Client: This site mixes greasy side chains with charged groups and backbone that need polar partners. How can a small binder satisfy both? The target is a GspE family protein from Lactobacillaceae, possibly just one domain.

Target: MDRPSMVIRFIYVLKQDEHILDSESMEKIQLATKLRGLMVFSGPMGSGKTTLIYEVARKLSETKMVMSIEDPVEIREHNFLQLQVNEKSGMSYQELLKNGLRNRPDVFIIGEIRDGKTAEIAIQAALSGHLVLTTVHSKSTQGVWNRIVELGVREEHLKEALTAVIYQRMIPAKVGDLKIMAEIKSFHPALKGTKKKWTERLEEWKESGQITKEVFEDFQYG

Starting minibinder: MSEEELAEIRREFLEAFREHLERAGGNERLRRFVRDFFLLLMASLPEYFSPHAEEVREEMERLFRQ

Computed backbone of the complex, before any changes:
């Protein structure tokens, strides 16, 4: 096989949206990053998980060393060490993360936790005091917990490692505009999670004219 | 794995190193972080680099000084 995996890449230049997430939710996420540990972003495909992680991490990269391990890298950032998984060359999530820990970044981004080996390393990094940002596919915050335990992580380790779970959806606010609604569940006593229920928050968006009735009906159950 | 495949992996490694240095630009802290990471990665994969590790390290030094 020639080298198509090295030559054929799609570089996506995404518009940075300074207002994609409401300020209250963003402030909670930013506080969570100061508490370190594991932060898990969850939601269906297309919910903006990578976009939001990068928005958070870009601000951190102004003063902190950020490293990402992804399969593939979707968004280019000049101030990150962004590593793409390459199983053919032995550069697995596991191998890259282990070497990254030895190099002591301030922030790890793991594109997705999909197996027990990656999950265990992410948890150990969080327990060692690192900030770890990652994604897990799930419909709920409890689903995130259950998925990680199913992958073989001990519940007591997860309890100590986890700082927050962020469930999110990309919501059409009007023609051409997209915003993220995020629900933050806290696992750290210094962090207050999202208080209002998802449906109530989305109703407020409908009543203020930010979304249509049809969008509300489509997204009201998260 | 064939020596040709191993040589290609080493070339890919060096090209990735060069690309990350270029992307870091004048950010010297990031450039050093990139260098240190790639040195650690090479050391952790002796089956890919062992008889040529010194050659790869020397090329990394040349790229870094640029």
């Amino acid at each position: 096989m020639d080298r198509p995996s090295m030559v054929i890449r799609f570089i996506y230049v995404l518009k940075q949206d300074e207002h994609i997430l409401d300020s209250e939710s963003m402030e909670k996420i930013q506080l969570a990053t100061k508490l370190r540990g594991l932060m898990v972003f969850s939601g269906p495909m297309g919910s903006g998980k990578t976009t939001l992680i990068y928005e958070v991490a870009r601000k951190l990269s102004e003063t902190k060393m950020v490293m990402s391990i992804e399969d593939p890298v979707e968004i280019r950032e000049h101030n990150f060490l962004q590593l793409q998984v390459n199983e053919k060359s032995g550069m697995s999530y596991q191998e890259l993360l282990k070497n990254g820990l030895r190099n002591r970044p301030d922030v790890f981004i793991i594109g997705e936790i999909r197996d027990g080996k990656t999950a265990e390393i992410a948890i150990q990094a969080a327990l060692s005091g690192h900030l770890v940002l990652t994604t897990v596919h799930s419909k709920s915050t409890q689903g995130v917990w259950n998925r990680i335990v199913e992958l073989g992580v001990r519940e007591e380790h997860l309890k100590e490692a986890l700082t927050a779970v962020i469930y999110q959806r990309m919501i059409p606010a009007k023609v051409g505009d997209l915003k993220i609604m995020a629900e933050i569940k806290s696992f750290h006593p210094a962090l207050k999670g999202t208080k209002k229920k998802w449906t109530e928050r989305l109703e407020e968006w409908k009543e203020s004219g930010q979304i249509t009735k049809e969008v509300f009906e489509d997204f009201q159950y998260g | 794995m064939s020596e040709e495949e191993l040589a290609e992996i080493r070339r890919e490694f060096l090209e990735a190193f060069r690309e990350h240095l270029e992307r870091a630009g004048g950010n010297e802290r990031l450039r050093r972080f990139v260098r240190d990471f790639f040195l650690l990665l090479m050391a952790s994969l002796p089956e890919y680099f062992s008889p040529h590790a010194e050659e790869v390290r020397e090329e990394m030094e040349r790229l870094f000084r640029q």

Consultant: The binder's second helix lays F33 and F37 across a largely hydrophobic patch that includes target M67 and L81, while its first helix runs past target residues 76 to 82. All structures and outcomes here come from computational prediction, with no laboratory measurement. Each candidate edits the current lead, initially the starting design, and replaces it only by ranking better.

Client: What does H52K do?

Consultant: It ranks about the same, so the starting design stays. Neither histidine nor lysine at this binder loop position makes steady contact with the target.

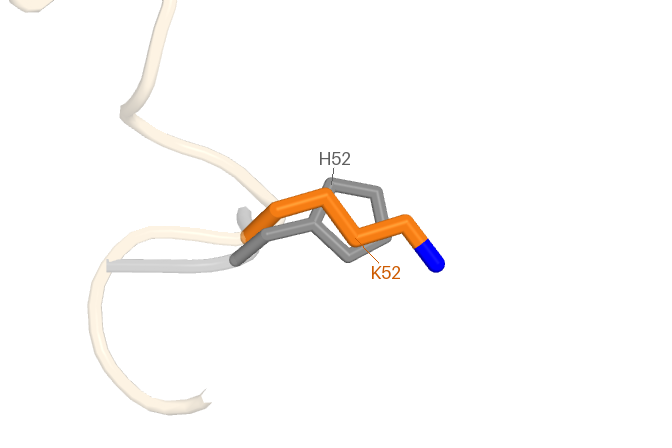
Binder edit H52K, with no target residue near enough to draw; close-ups show old side chains in gray, new ones in orange and target residues in blue. These views use one predicted model apiece and draw its polar contacts as dashes; a bond that most other predictions lack is treated as absent in the text.

Client: And E12A?

Consultant: Predicted binding is weaker. The glutamate, in the first helix, only grazes target R3 and N86. Alanine has no steady contact, and binder Y48 leaves target S89. Even a marginal polar contact may help seat this end.

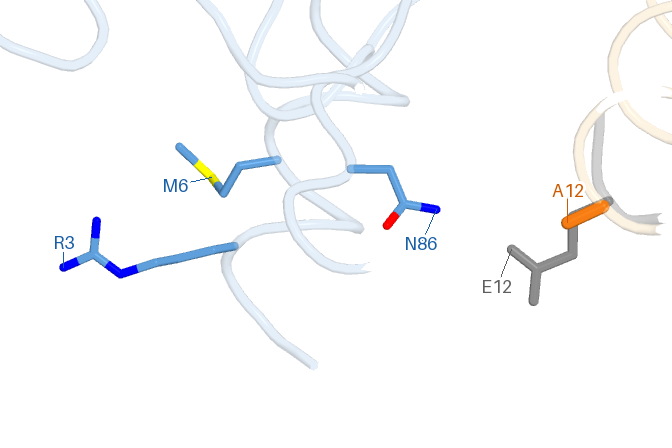
E12A beside target R3, M6 and N86.

Client: How does F33Q fare?

Consultant: It ranks far worse. The phenylalanine lies against target M65, M67, L81, N103 and P105, and its backbone hydrogen-bonds to N103. Glutamine retains only M65, suggesting that a polar amide cannot replace a broad nonpolar ring here.

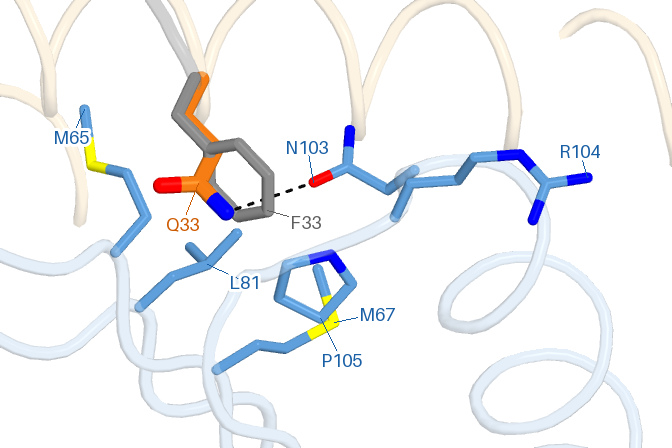
F33Q among target M65, M67, L81, N103 and P105.

Client: What about V34F+D36F?

Consultant: The pair is predicted to destabilize the complex severely. These second-helix residues originally just brush target L81 and N103, respectively. With both rings added, the binder cannot be placed reliably. Crowding is plausible, but neither edit can be singled out.

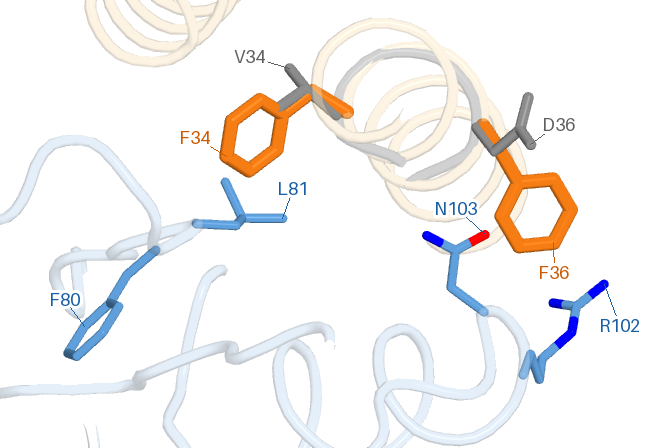
V34F+D36F, overlaid on the earlier design's pose, near target F80, L81, R102 and N103.

Client: What happens with E8Y+L41A?

Consultant: It is far inferior by the score. In the first helix, tyrosine gives up E8's salt bridge to target R3 and finds no steady partner. In the second, L41 rests against target M91 and L96, whereas alanine only skims target N99. Either loss could matter.

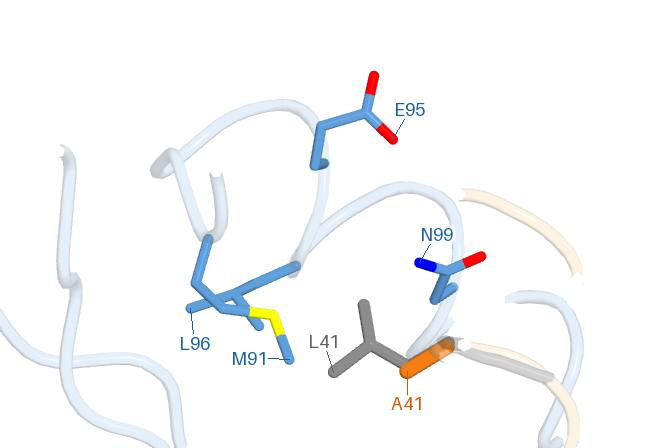
L41A near target M91, E95, L96 and N99.

Client: And E8D+S44P?

Consultant: Predicted binding is much weaker, and the binder's position becomes uncertain. Aspartate shortens the side chain that reaches target R3. Proline removes the hydroxyl of S44, a residue hydrogen-bonded to target E95 and N99, and may distort the second helix's end. Their effects cannot be separated.

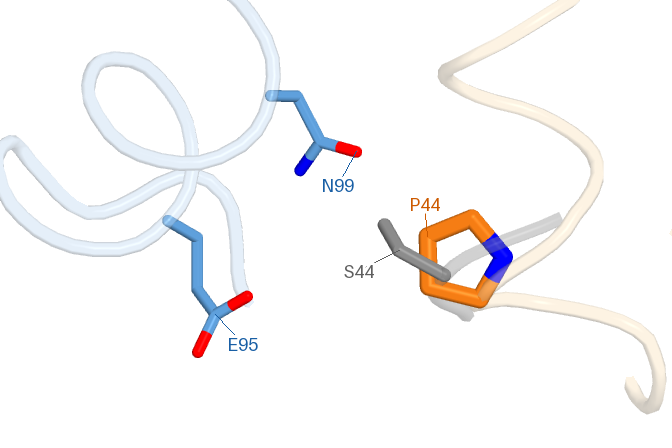
S44P beside target E95 and N99.

Client: What comes of H20Q+D36R?

Consultant: It ranks better and becomes the current lead. In the first helix, glutamine preserves histidine's contact with target L81 and hydrogen bond to the backbone of target Q82. Where aspartate hardly reaches target N103, arginine lies along it, hydrogen-bonding to it and to the target's R102 backbone. Binder V34 also settles against target L81. Arginine's reach is a plausible explanation, though the edits arrive together.

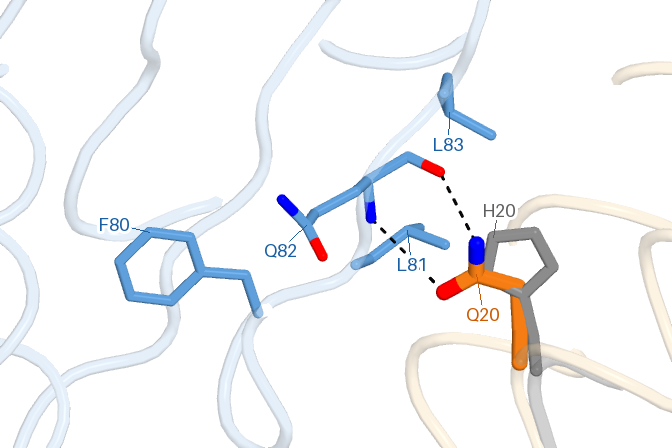
H20Q beside target F80, L81, Q82 and L83.

Client: How about R29L+F37L?

Consultant: This is predicted to weaken binding greatly. Leucine 29, in the second helix, still meets target M65 but forfeits arginine's salt bridge to target D106. Binder F37 spans target M67, L81, L83, L96, N99 and G100, of which leucine keeps only L83 and N99. An underfilled pocket and the lost charge pair may both contribute.

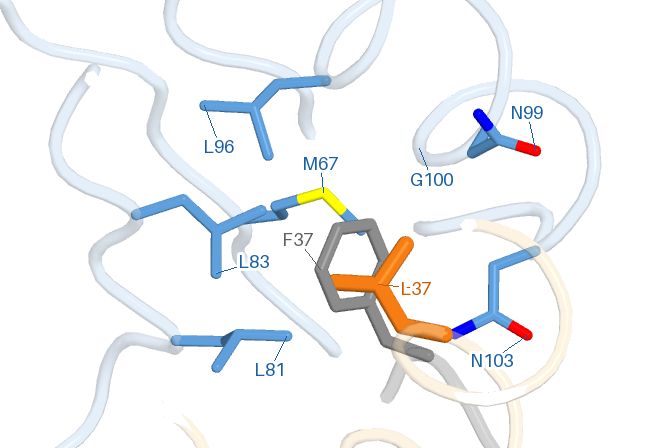
F37L among target M67, L81, L83, L96, N99 and G100.

Client: What does L30F+F33I give?

Consultant: A far worse ranking, with no dependable binding arrangement. In the current lead, L30 sits against target N79 and F80, next to the patch under binder F33. Exchanging leucine for a ring and a ring for branched isoleucine retains hydrophobicity, so shape may be the problem.

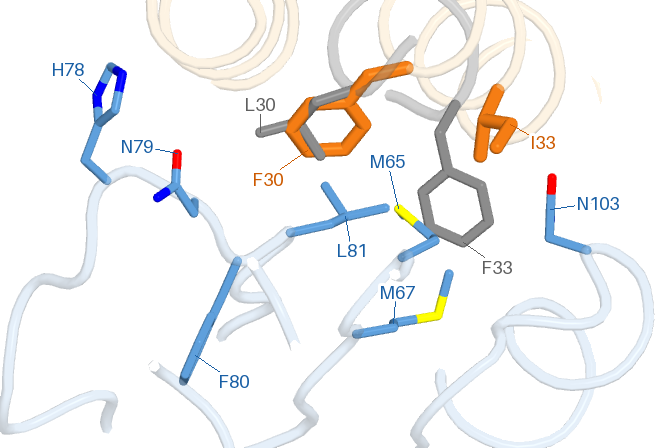
L30F+F33I near target M65, M67, N79, F80 and L81.

Client: And Q20D?

Consultant: Predicted binding is much weaker. Aspartate still touches target L81 but loses the hydrogen bond to the target's Q82 backbone, and binder R23 loses its own bond to that residue. Unlike histidine or glutamine, charged aspartate has no side-chain hydrogen to donate, which probably makes it a poor partner here.

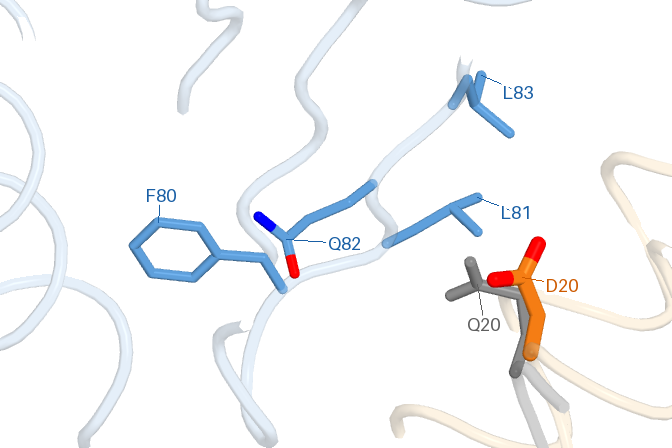
Q20D next to target F80, L81, Q82 and L83.

Client: What about Q20N+Y48I?

Consultant: It ranks far worse. Asparagine keeps glutamine's contacts with target L81 and Q82. In the loop after the second helix, tyrosine covers target S89 and G90, while isoleucine merely grazes S89. Binder R29 and R36 also lose their links to target D106 and R102. The missing ring or the shorter amide could be responsible.

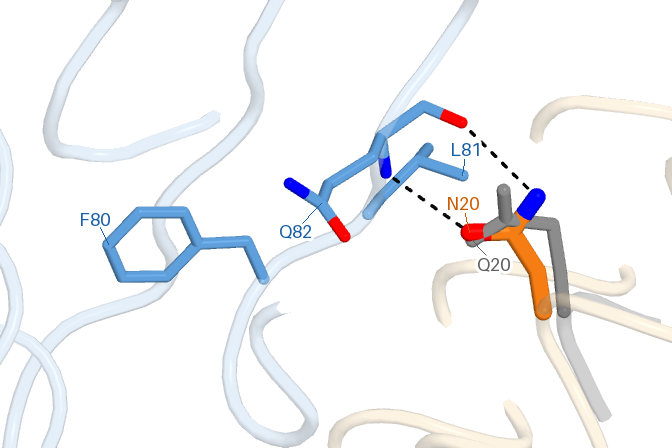
Q20N beside target F80, L81 and Q82.

Client: How does M1D+F33M compare?

Consultant: By the score, it is far inferior. Aspartate drops the binder terminus's faint contact with target K88. Methionine 33 keeps most of the ring's partners, including the backbone bond to target N103, but no longer nestles against that residue, and binder R29 loses its salt bridge. A flexible chain may fit less snugly, though these contacts do not fully explain so large a drop.

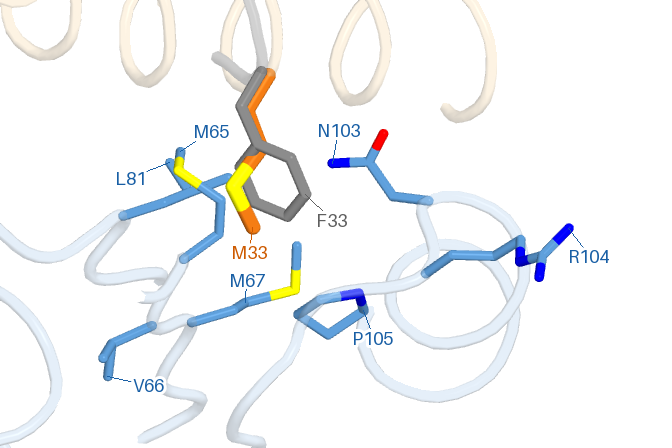
F33M among target M65, M67, L81, N103 and P105.

Client: What is the result for F13Y+F37W?

Consultant: The complex is predicted to be strongly destabilized. Tyrosine, in the first helix, maintains phenylalanine's contact with target M91. Tryptophan retains only target L81 and L83 from the pocket around F37, and binder R29, V34 and R36 each lose a contact. The larger ring may not fit, although this pair cannot establish that.

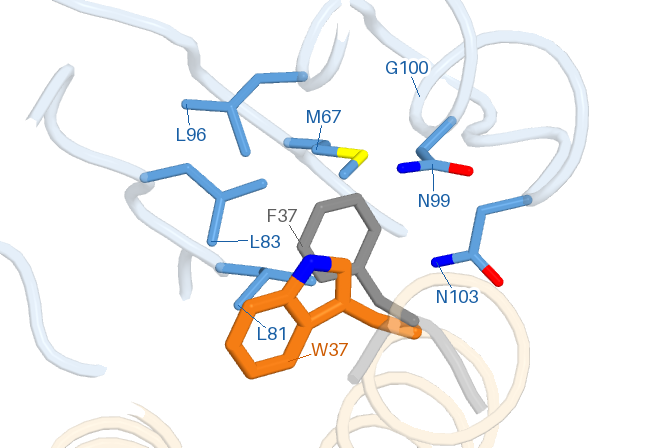
F37W with target M67, L81, L83, L96, N99 and G100.

Client: And E19Q+L30I?

Consultant: It ranks far worse, with the binder's placement unresolved. E19, in the first helix, has no steady target partner, whereas L30 contacts target N79 and F80. Isoleucine branches nearer the backbone and might disturb that fit or the helix, but E19Q cannot be excluded.

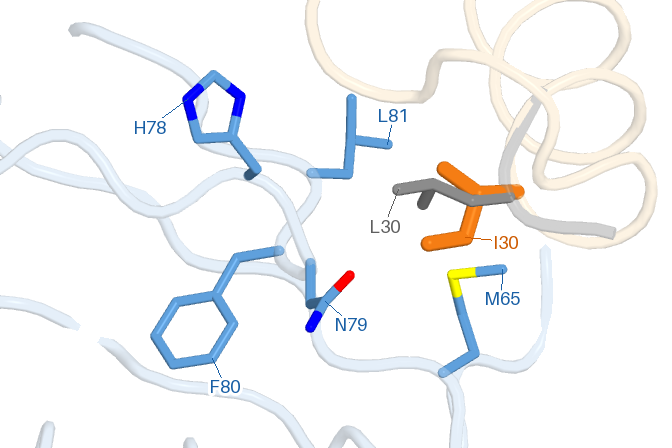
L30I near target M65, H78, N79, F80 and L81.

Client: What does F37W do alone?

Consultant: It is predicted to weaken binding sharply, and phenylalanine's extensive contacts give way to an unreliable model of the complex. Tryptophan is thus enough to cause a large drop without F13Y, presumably because it is too bulky for the pocket.

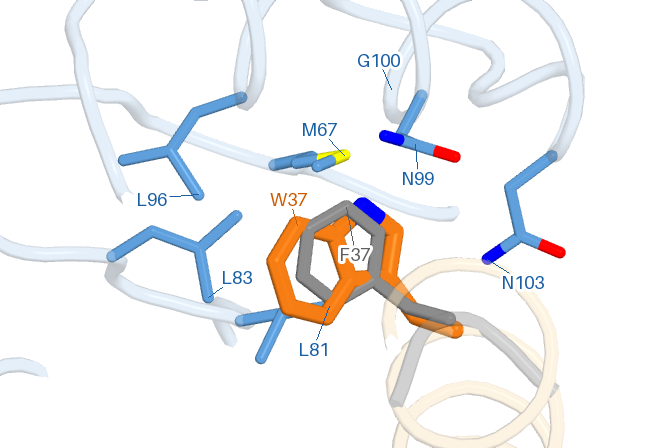
F37W among target M67, L81, L83, L96, N99 and G100.

Client: What about R23Q+L45Q?

Consultant: This is superior by the score and becomes the current lead. R23, in the first helix, sits near the like charge of target R76. Glutamine removes that pairing, keeps contact with target E77, H78 and Q82, and hydrogen-bonds to the target backbone at E77 and F80. In the binder's loop, L45 leans on target E95, while glutamine only brushes G90 and E95. Less repulsion and better backbone bonding at position 23 seem the likelier cause, though neither edit is isolated.

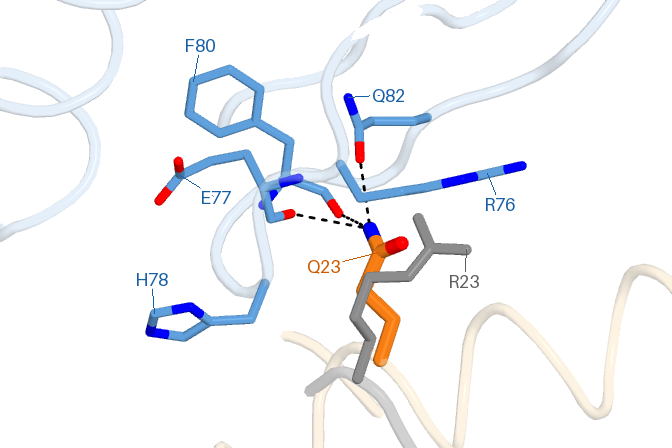
R23Q beside target R76, E77, H78, F80 and Q82.

Client: How does F33R+Y48H fare?

Consultant: Predicted binding is far weaker. Arginine adds hydrogen bonds to target N103 and R104 but abandons M67, L81 and P105, and binder F37 also loses target M67. Histidine 48 has only a glancing contact with target G90, where tyrosine rests. The new bonds apparently cannot offset the lost packing, though both edits may contribute.

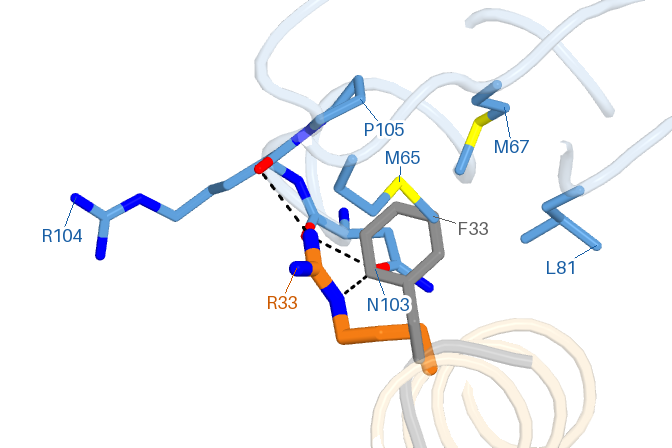
F33R among target M65, M67, L81, N103, R104 and P105.

Client: And F13H?

Consultant: It is predicted to strengthen binding and becomes the current lead. Histidine keeps phenylalanine's contact with target M91 and adds a hydrogen bond to the target's S89 backbone. Binder Q45 gains one to the target's G90 backbone, although binder L41 leaves M91. A compact polar ring seems to suit this loop, offering both packing and hydrogen bonding.

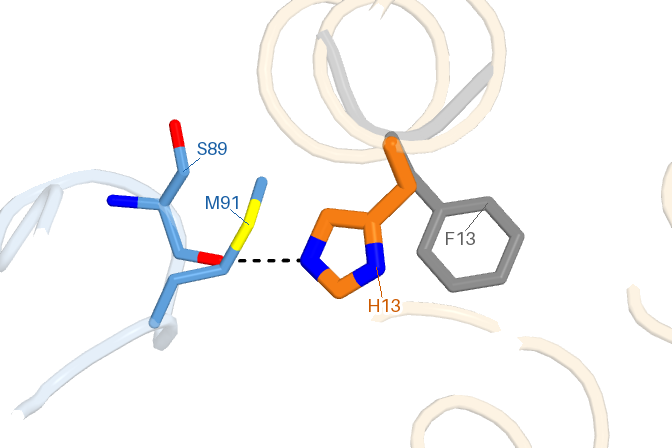
F13H beside target S89 and M91.

Client: Which design is best overall?

Consultant: The one carrying F13H+H20Q+R23Q+D36R+L45Q. It ranks far better than the start, and its interface is confidently predicted.

Final minibinder: MSEEELAEIRREHLEAFREQLEQAGGNERLRRFVRRFFLLLMASQPEYFSPHAEEVREEMERLFRQ

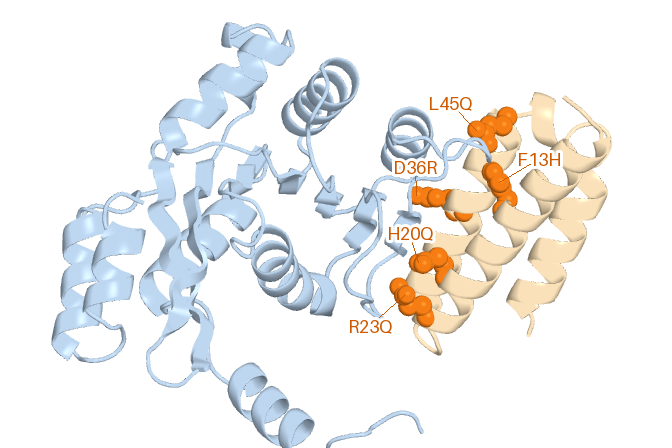
The whole final complex, with the target pale blue, the binder pale orange and side chains that differ from the start as orange spheres.

Client: So what does this target want from a binder?

Consultant: The predictions favor a closely fitted hydrophobic center with a polar rim. Binder F33 covers target M65, M67 and P105, and F37 fills the pocket lined by target L81, L83 and L96. Binder L30, V34, F38 and L40 pack around them.

At the rim, they favor side chains that can hydrogen-bond to target backbone: binder H13 to target S89, Q20 to Q82, Q23 to E77 and F80, R36 to N103, and Q45 to G90. Binder E12 bonds to target N86 and S89, and R29 pairs with target D106. Of these gains, only histidine 13 is established by a single edit.

The predictions argue most directly against glutamine at binder position 33, tryptophan at 37, aspartate at 20 and alanine at 12. Paired edits also suggest caution about replacing either central phenylalanine with anything else, reshaping L30, trimming L41 or Y48, putting proline at 44, or placing a positive charge beside target R76.